# A nanobody against a Pasteurellaceae antidote protein

A tyrosine on one of the target's helices sits where the starting nanobody's CDR2 and CDR3 loops converge. The target is a putative addiction module antidote protein from Pasteurellaceae, possibly a single domain of it. All structures and binding outcomes here are computed, and none comes from an experiment.

Target: MKFIEYDAAKYLTDEETIAFYLTDALENGSEAEFLLALKNVAKARGMTQLAKDSGVPRESLYKTLSGESKPRFETITKIVNALGVNLAFTPRSTSI

Starting nanobody: QVQLVESGGGLVQAGGSLRLSCAASGYDISFLNTGWFRQAPGKEREGVAAMIVLAGSTLYADSVKGRFTISRDKGKNTVYLQMDSLKPEDTATYYCAAVRLTRPASEFDHWGQGTQVTVSS

Numbering is sequential along each chain, with no antibody scheme applied. Substitutions are always in the nanobody, and each design is compared with the template, the best design up to that point.

## The target's N-terminal segment and nearby helices

Does Ile52→Leu + Ser106→Tyr make this nanobody a better binder?

Prediction: No, it is about the same. In CDR2, Leu52 keeps isoleucine's contact with target Tyr6 and adds Ile4. In CDR3, Tyr106 retains serine's contact with target Ile4, hydrogen-bonds to its backbone and reaches Glu5. Binder Leu54 loses target Tyr6, and the added contacts bring no net benefit.

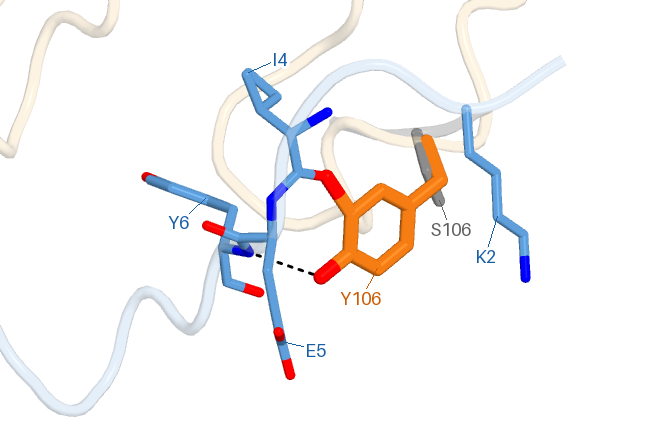
Ser106→Tyr beside target Ile4, Glu5 and Tyr6, with the old side chain gray, the new one orange and target residues blue. Only one of the repeated predictions is pictured each time, with dashes for its possible hydrogen bonds; the discussion ignores those that don't recur across predictions.

Should I expect Leu101→Phe + Ser106→Gly to boost binding?

Prediction: No, expect a decline. These CDR3 positions originally rest against target Tyr21 and Ile4, respectively, but the variant cannot be placed reliably. A bulkier ring or a more flexible backbone could be responsible.

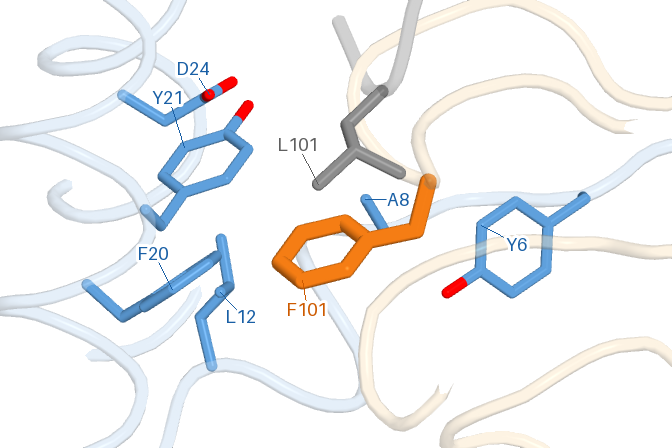
Leu101→Phe near target Tyr6, Phe20 and Tyr21.

Does Phe108→Ile hurt or help binding?

Prediction: It hurts. Phe108 in CDR3 only grazes target Met1, yet its replacement leaves the binding arrangement uncertain. So slight a contact does not explain the decline; the ring may support the loop's shape.

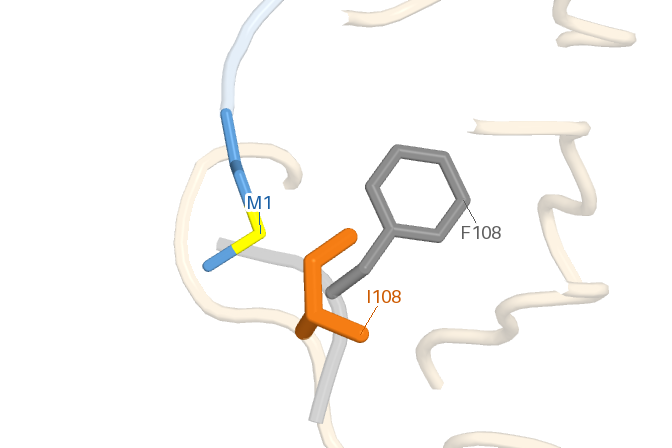
Phe108→Ile near target Met1, with the variant overlaid on the template's pose.

Should I prioritize Ser30→Phe + Thr102→Gly?

Prediction: No, binding falls. Ser30 in CDR1 brushes target Phe20, while Thr102 in CDR3 lies against target Tyr21 and Ala37. No dependable complex emerges for the variant, and the effect of adding a ring cannot be separated from that of removing a side chain.

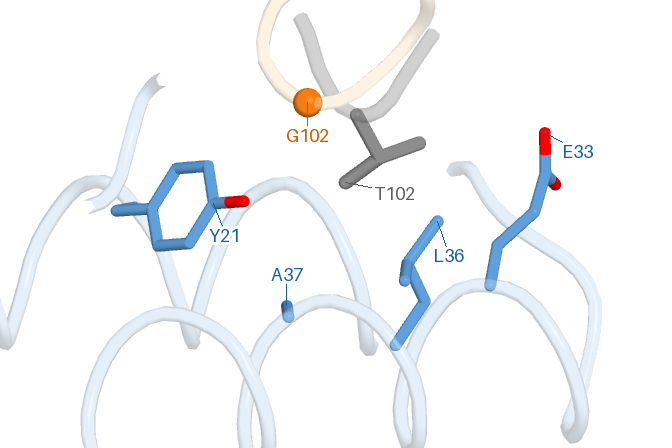
Thr102→Gly near target Tyr21, Leu36 and Ala37.

Does Thr102→Val make a better binder?

Prediction: Yes, a much better one. Threonine's contacts with target Tyr21 and Ala37 give way to valine packing against Leu36, and binder Ile52 and Phe108 both gain target Ile4. Valine keeps the branched shape but swaps a hydroxyl for a methyl, which probably suits this nonpolar patch. This design becomes the template.

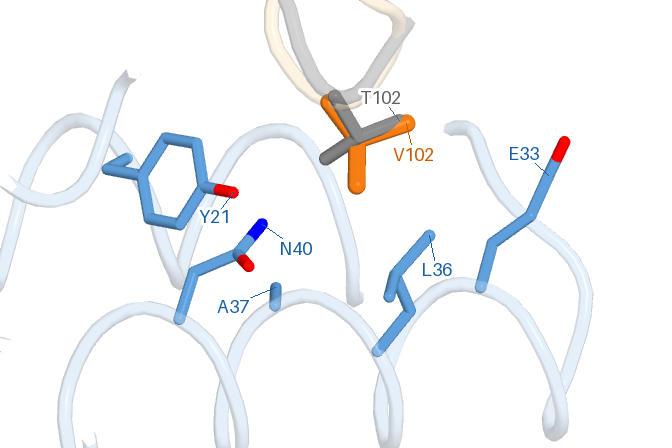
Thr102→Val among target Tyr21, Leu36 and Ala37.

## The aromatic patch and its borders

Should I expect Leu54→Ile to boost binding?

Prediction: No, expect little change. Leu54 in CDR2 touches target Tyr6, Ala8, Tyr11 and Tyr21. Isoleucine keeps Tyr11 and Tyr21 but trades the others for Leu12, Thr17 and Phe20. This hydrophobic patch seems to accept either shape at the same size.

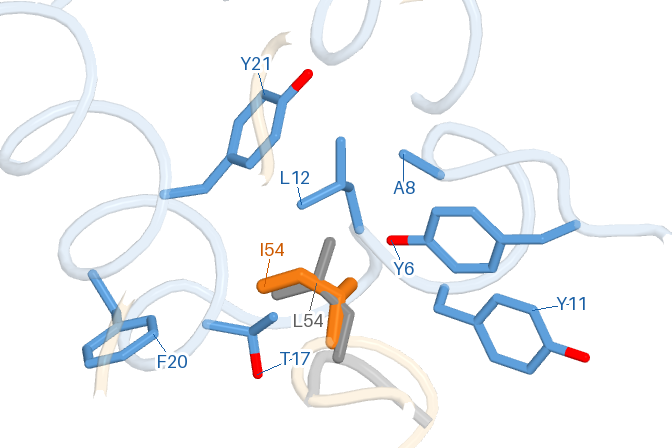
Leu54→Ile among target Tyr11, Leu12, Phe20 and Tyr21.

Does Phe31→Tyr + Leu59→Arg hurt or help?

Prediction: It helps. Tyr31 in CDR1 preserves phenylalanine's packing on target Phe20 and Asp24. In CDR2, Leu59 touches target Ile4, whereas Arg59 lies against Phe3 and hydrogen-bonds to its backbone, a natural partner for a long hydrogen-bond donor.

Elsewhere, binder Leu54 gains target Phe20, Ser106 gains Glu5, and Arg100 bonds to the Asn28 backbone, while Ala105 loses Tyr6. Neither substitution can be credited alone, and both enter the template.

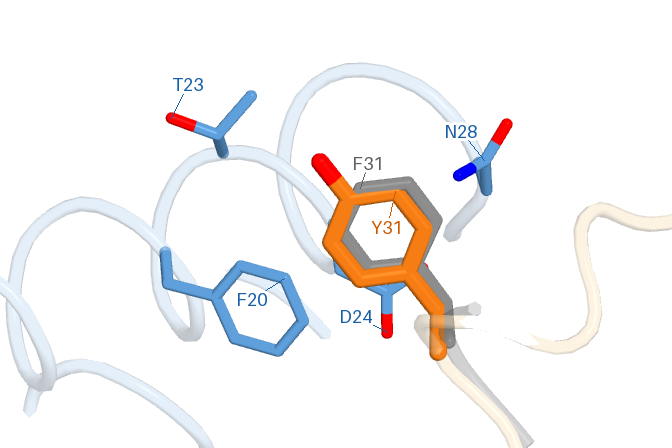
Phe31→Tyr beside target Phe20 and Asp24.

Should I prioritize Leu101→Trp?

Prediction: No, binding weakens. Leu101 packs against target Phe20 and Tyr21, and its backbone hydrogen-bonds to Tyr6. Tryptophan keeps only Tyr21 and adds a hydrogen bond to Asp24. Despite some gains elsewhere, binder Tyr31 loses target Asp24 and Val53 loses Phe20. Together with the earlier phenylalanine design, this suggests that rings fit poorly here.

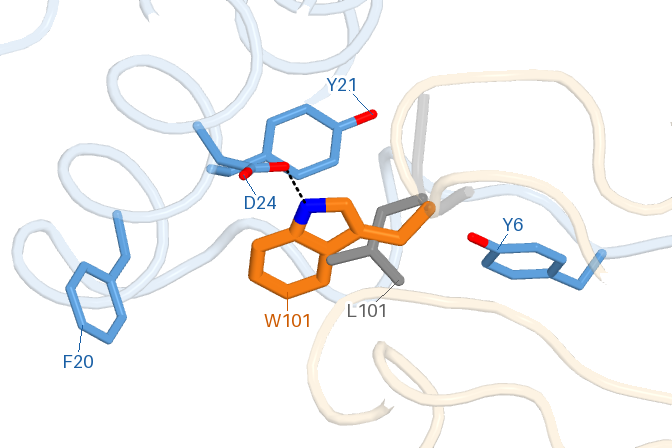
Leu101→Trp among target Tyr6, Phe20, Tyr21 and Asp24.

Does Leu54→Val make a better binder?

Prediction: No, a worse one. Valine holds target Tyr11 and Tyr21 and adds Leu12, but gives up leucine's contacts with Tyr6, Ala8 and Phe20. Since isoleucine is tolerated, the likely problem is valine's smaller volume rather than its branching.

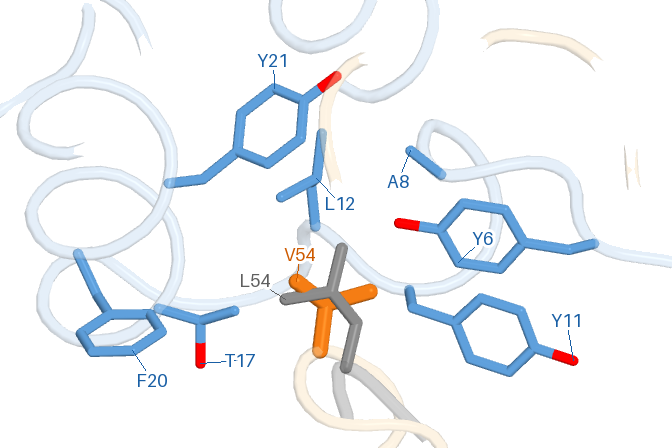
Leu54→Val among target Ala8, Tyr11, Phe20 and Tyr21.

## CDR1 and the base of CDR3

Should I expect Tyr27→Glu + Tyr31→His to boost binding?

Prediction: No, a decline is likely. Binder Tyr27 hydrogen-bonds to target Asp24 and rests on Asn28, whereas glutamate makes no lasting contact. His31 keeps tyrosine's packing on target Phe20 and Asp24 and adds a hydrogen bond to Asp24. An acid facing that aspartate is a plausible liability, though the pair obscures the cause.

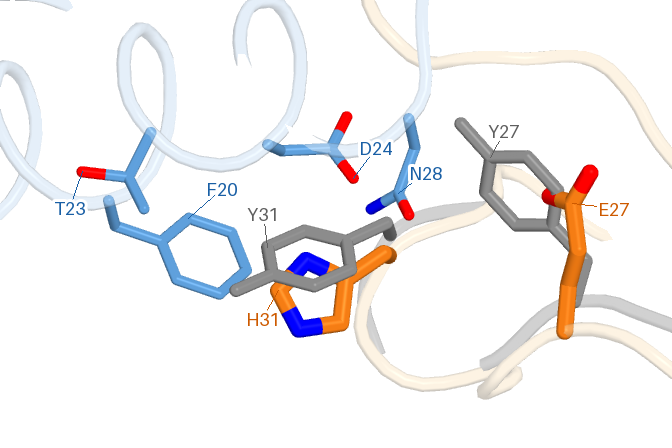
Tyr27→Glu + Tyr31→His near target Phe20, Asp24 and Asn28.

Does Phe108→Arg hurt or help?

Prediction: It hurts badly. In this template Phe108 packs against target Ile4, and with arginine the complex has no trustworthy arrangement. Both an aliphatic and a charged replacement fare poorly, suggesting that the aromatic ring itself matters.

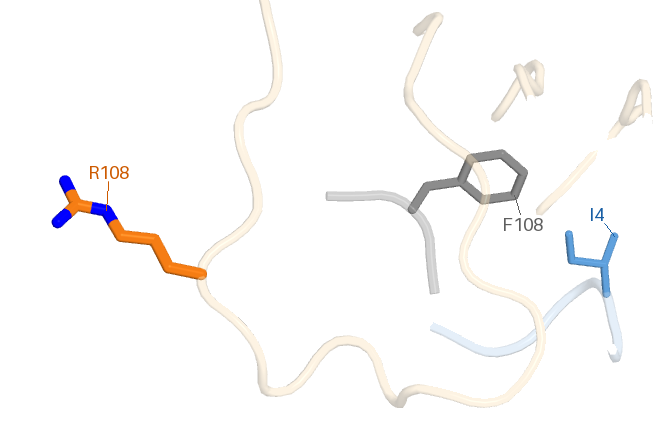
Phe108→Arg near target Ile4, with the variant overlaid on the template's pose.

Should I prioritize Tyr31→Ile + Ser106→Asn?

Prediction: No, binding falls sharply. Ile31 keeps target Asp24 but exchanges Phe20 for Asn28, and Asn106 keeps target Ile4 but loses Glu5. The hydrogen bonds from binder Arg59 to the target Phe3 backbone and from the Leu101 backbone to target Tyr6 also vanish. The grip appears to loosen broadly, and either substitution could be the cause.

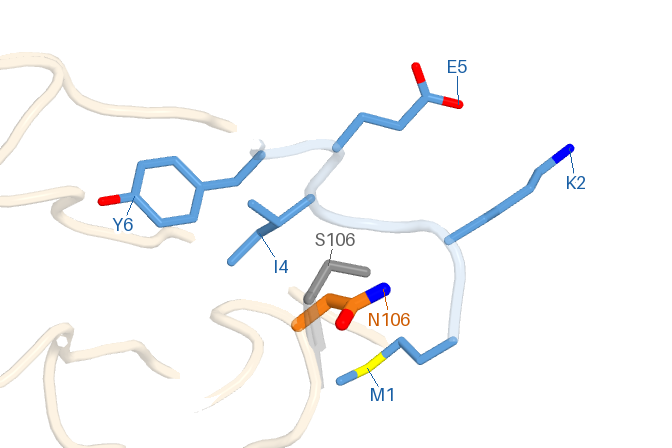
Ser106→Asn beside target Ile4, Glu5 and Tyr6.

## Around target Tyr11, Phe20 and Glu33

Does Ala55→Gly + Arg103→Glu make a better binder?

Prediction: No, it is much the same. Ala55 in CDR2 packs on target Tyr11, which glycine scarcely reaches. Arg103 in CDR3 forms a salt bridge with target Glu33, while glutamate finds no stable partner. Binder Val102 shifts from target Ala37 to Ala25, and Arg100 loses its bond to Asn28. The lost salt bridge seems dispensable, unless the changes offset each other.

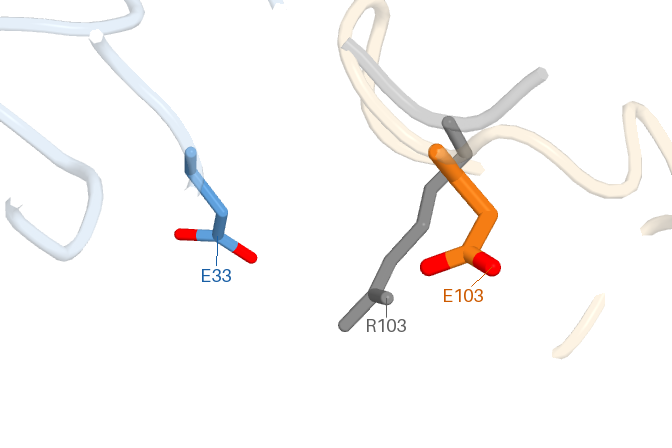
Arg103→Glu near target Glu33.

Should I expect Val53→Ile to boost binding?

Prediction: No, expect no real change. Either side chain at this CDR2 position lies against target Phe20, so the extra carbon finds no new partner. Binder Leu54 loses Phe20, and framework Arg45 and Trp111 lose target Met1, with little apparent cost.

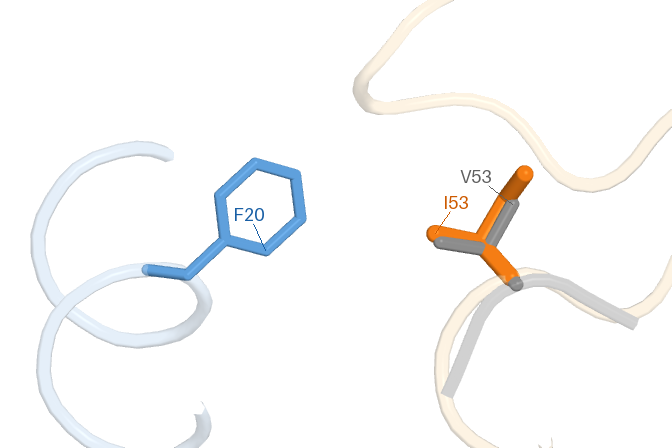
Val53→Ile beside target Phe20.

Does Arg100→Ala hurt or help?

Prediction: It hurts greatly. Arg100 in CDR3 forms a salt bridge with target Glu33 and a hydrogen bond to the Asn28 backbone, and alanine sustains neither. Arginine's reach and positive charge probably anchor this edge of the site.

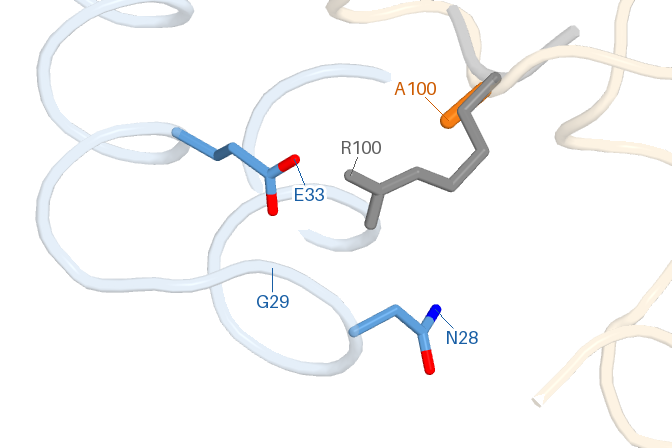
Arg100→Ala near target Asn28, Gly29 and Glu33.

Should I prioritize Arg103→Ser?

Prediction: Yes, binding rises. Serine gives up the salt bridge to target Glu33 and only skims Tyr6. Binder Asn33 gains target Tyr6, Ile52 gains Tyr11 and Val102 gains Ala25, while Leu54 loses Tyr6 and Phe20. Serine's own contact does not explain the gain. With Arg100 already serving Glu33, a small neutral residue may let the loop settle better. This substitution is kept.

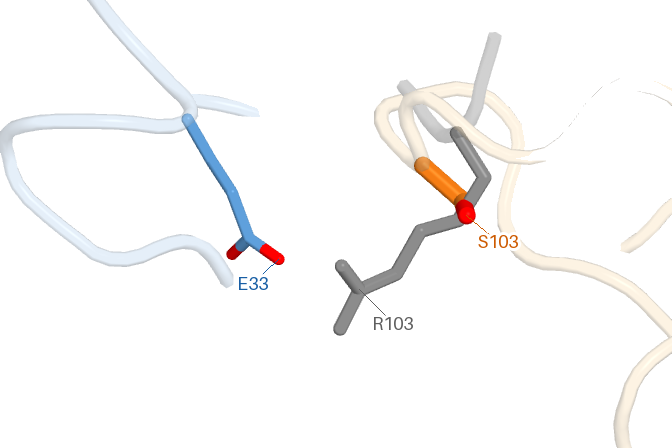
Arg103→Ser near target Glu33.

## The whole interface

The best design carries Phe31→Tyr + Leu59→Arg + Thr102→Val + Arg103→Ser. It is predicted to bind far better than the starting nanobody, with a confidently modelled interface.

Final nanobody: QVQLVESGGGLVQAGGSLRLSCAASGYDISYLNTGWFRQAPGKEREGVAAMIVLAGSTRYADSVKGRFTISRDKGKNTVYLQMDSLKPEDTATYYCAAVRLVSPASEFDHWGQGTQVTVSS

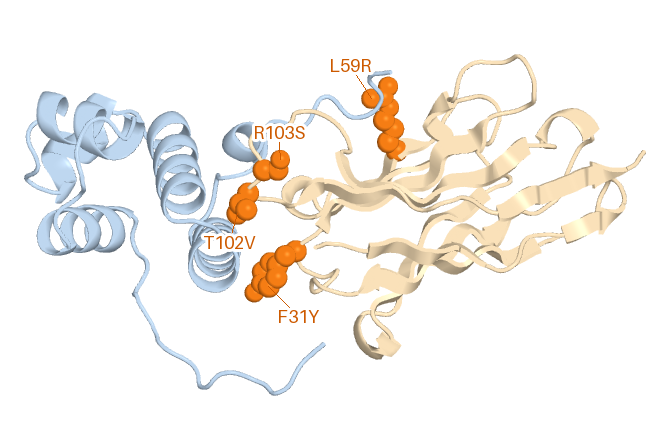
The final complex, with the target pale blue, the nanobody pale orange and side chains that differ from the start as orange spheres.

Against the target's helices, the predictions favor aliphatic side chains of the right size: leucine or isoleucine at binder position 54, leucine at 101 and valine at 102. Together these cover target Tyr11, Phe20, Tyr21 and Ala25. Binder Tyr27 and Tyr31 meet target Asp24, and Arg100 supplies the positive charge for Glu33, while position 103 does better as serine.

Along the target's N-terminal segment, the favored design pairs backbone hydrogen bonds from binder Arg59, Ser106 and Glu107 with the packing of Ile52 and Phe108 on target Ile4.

The predictions argue against shrinking Leu54, putting a ring at 101, replacing Phe108 or removing Arg100's charged side chain. They also caution against glycine at 102 or 106, an acid at 27 and isoleucine at 31, although each of these appears only alongside another substitution.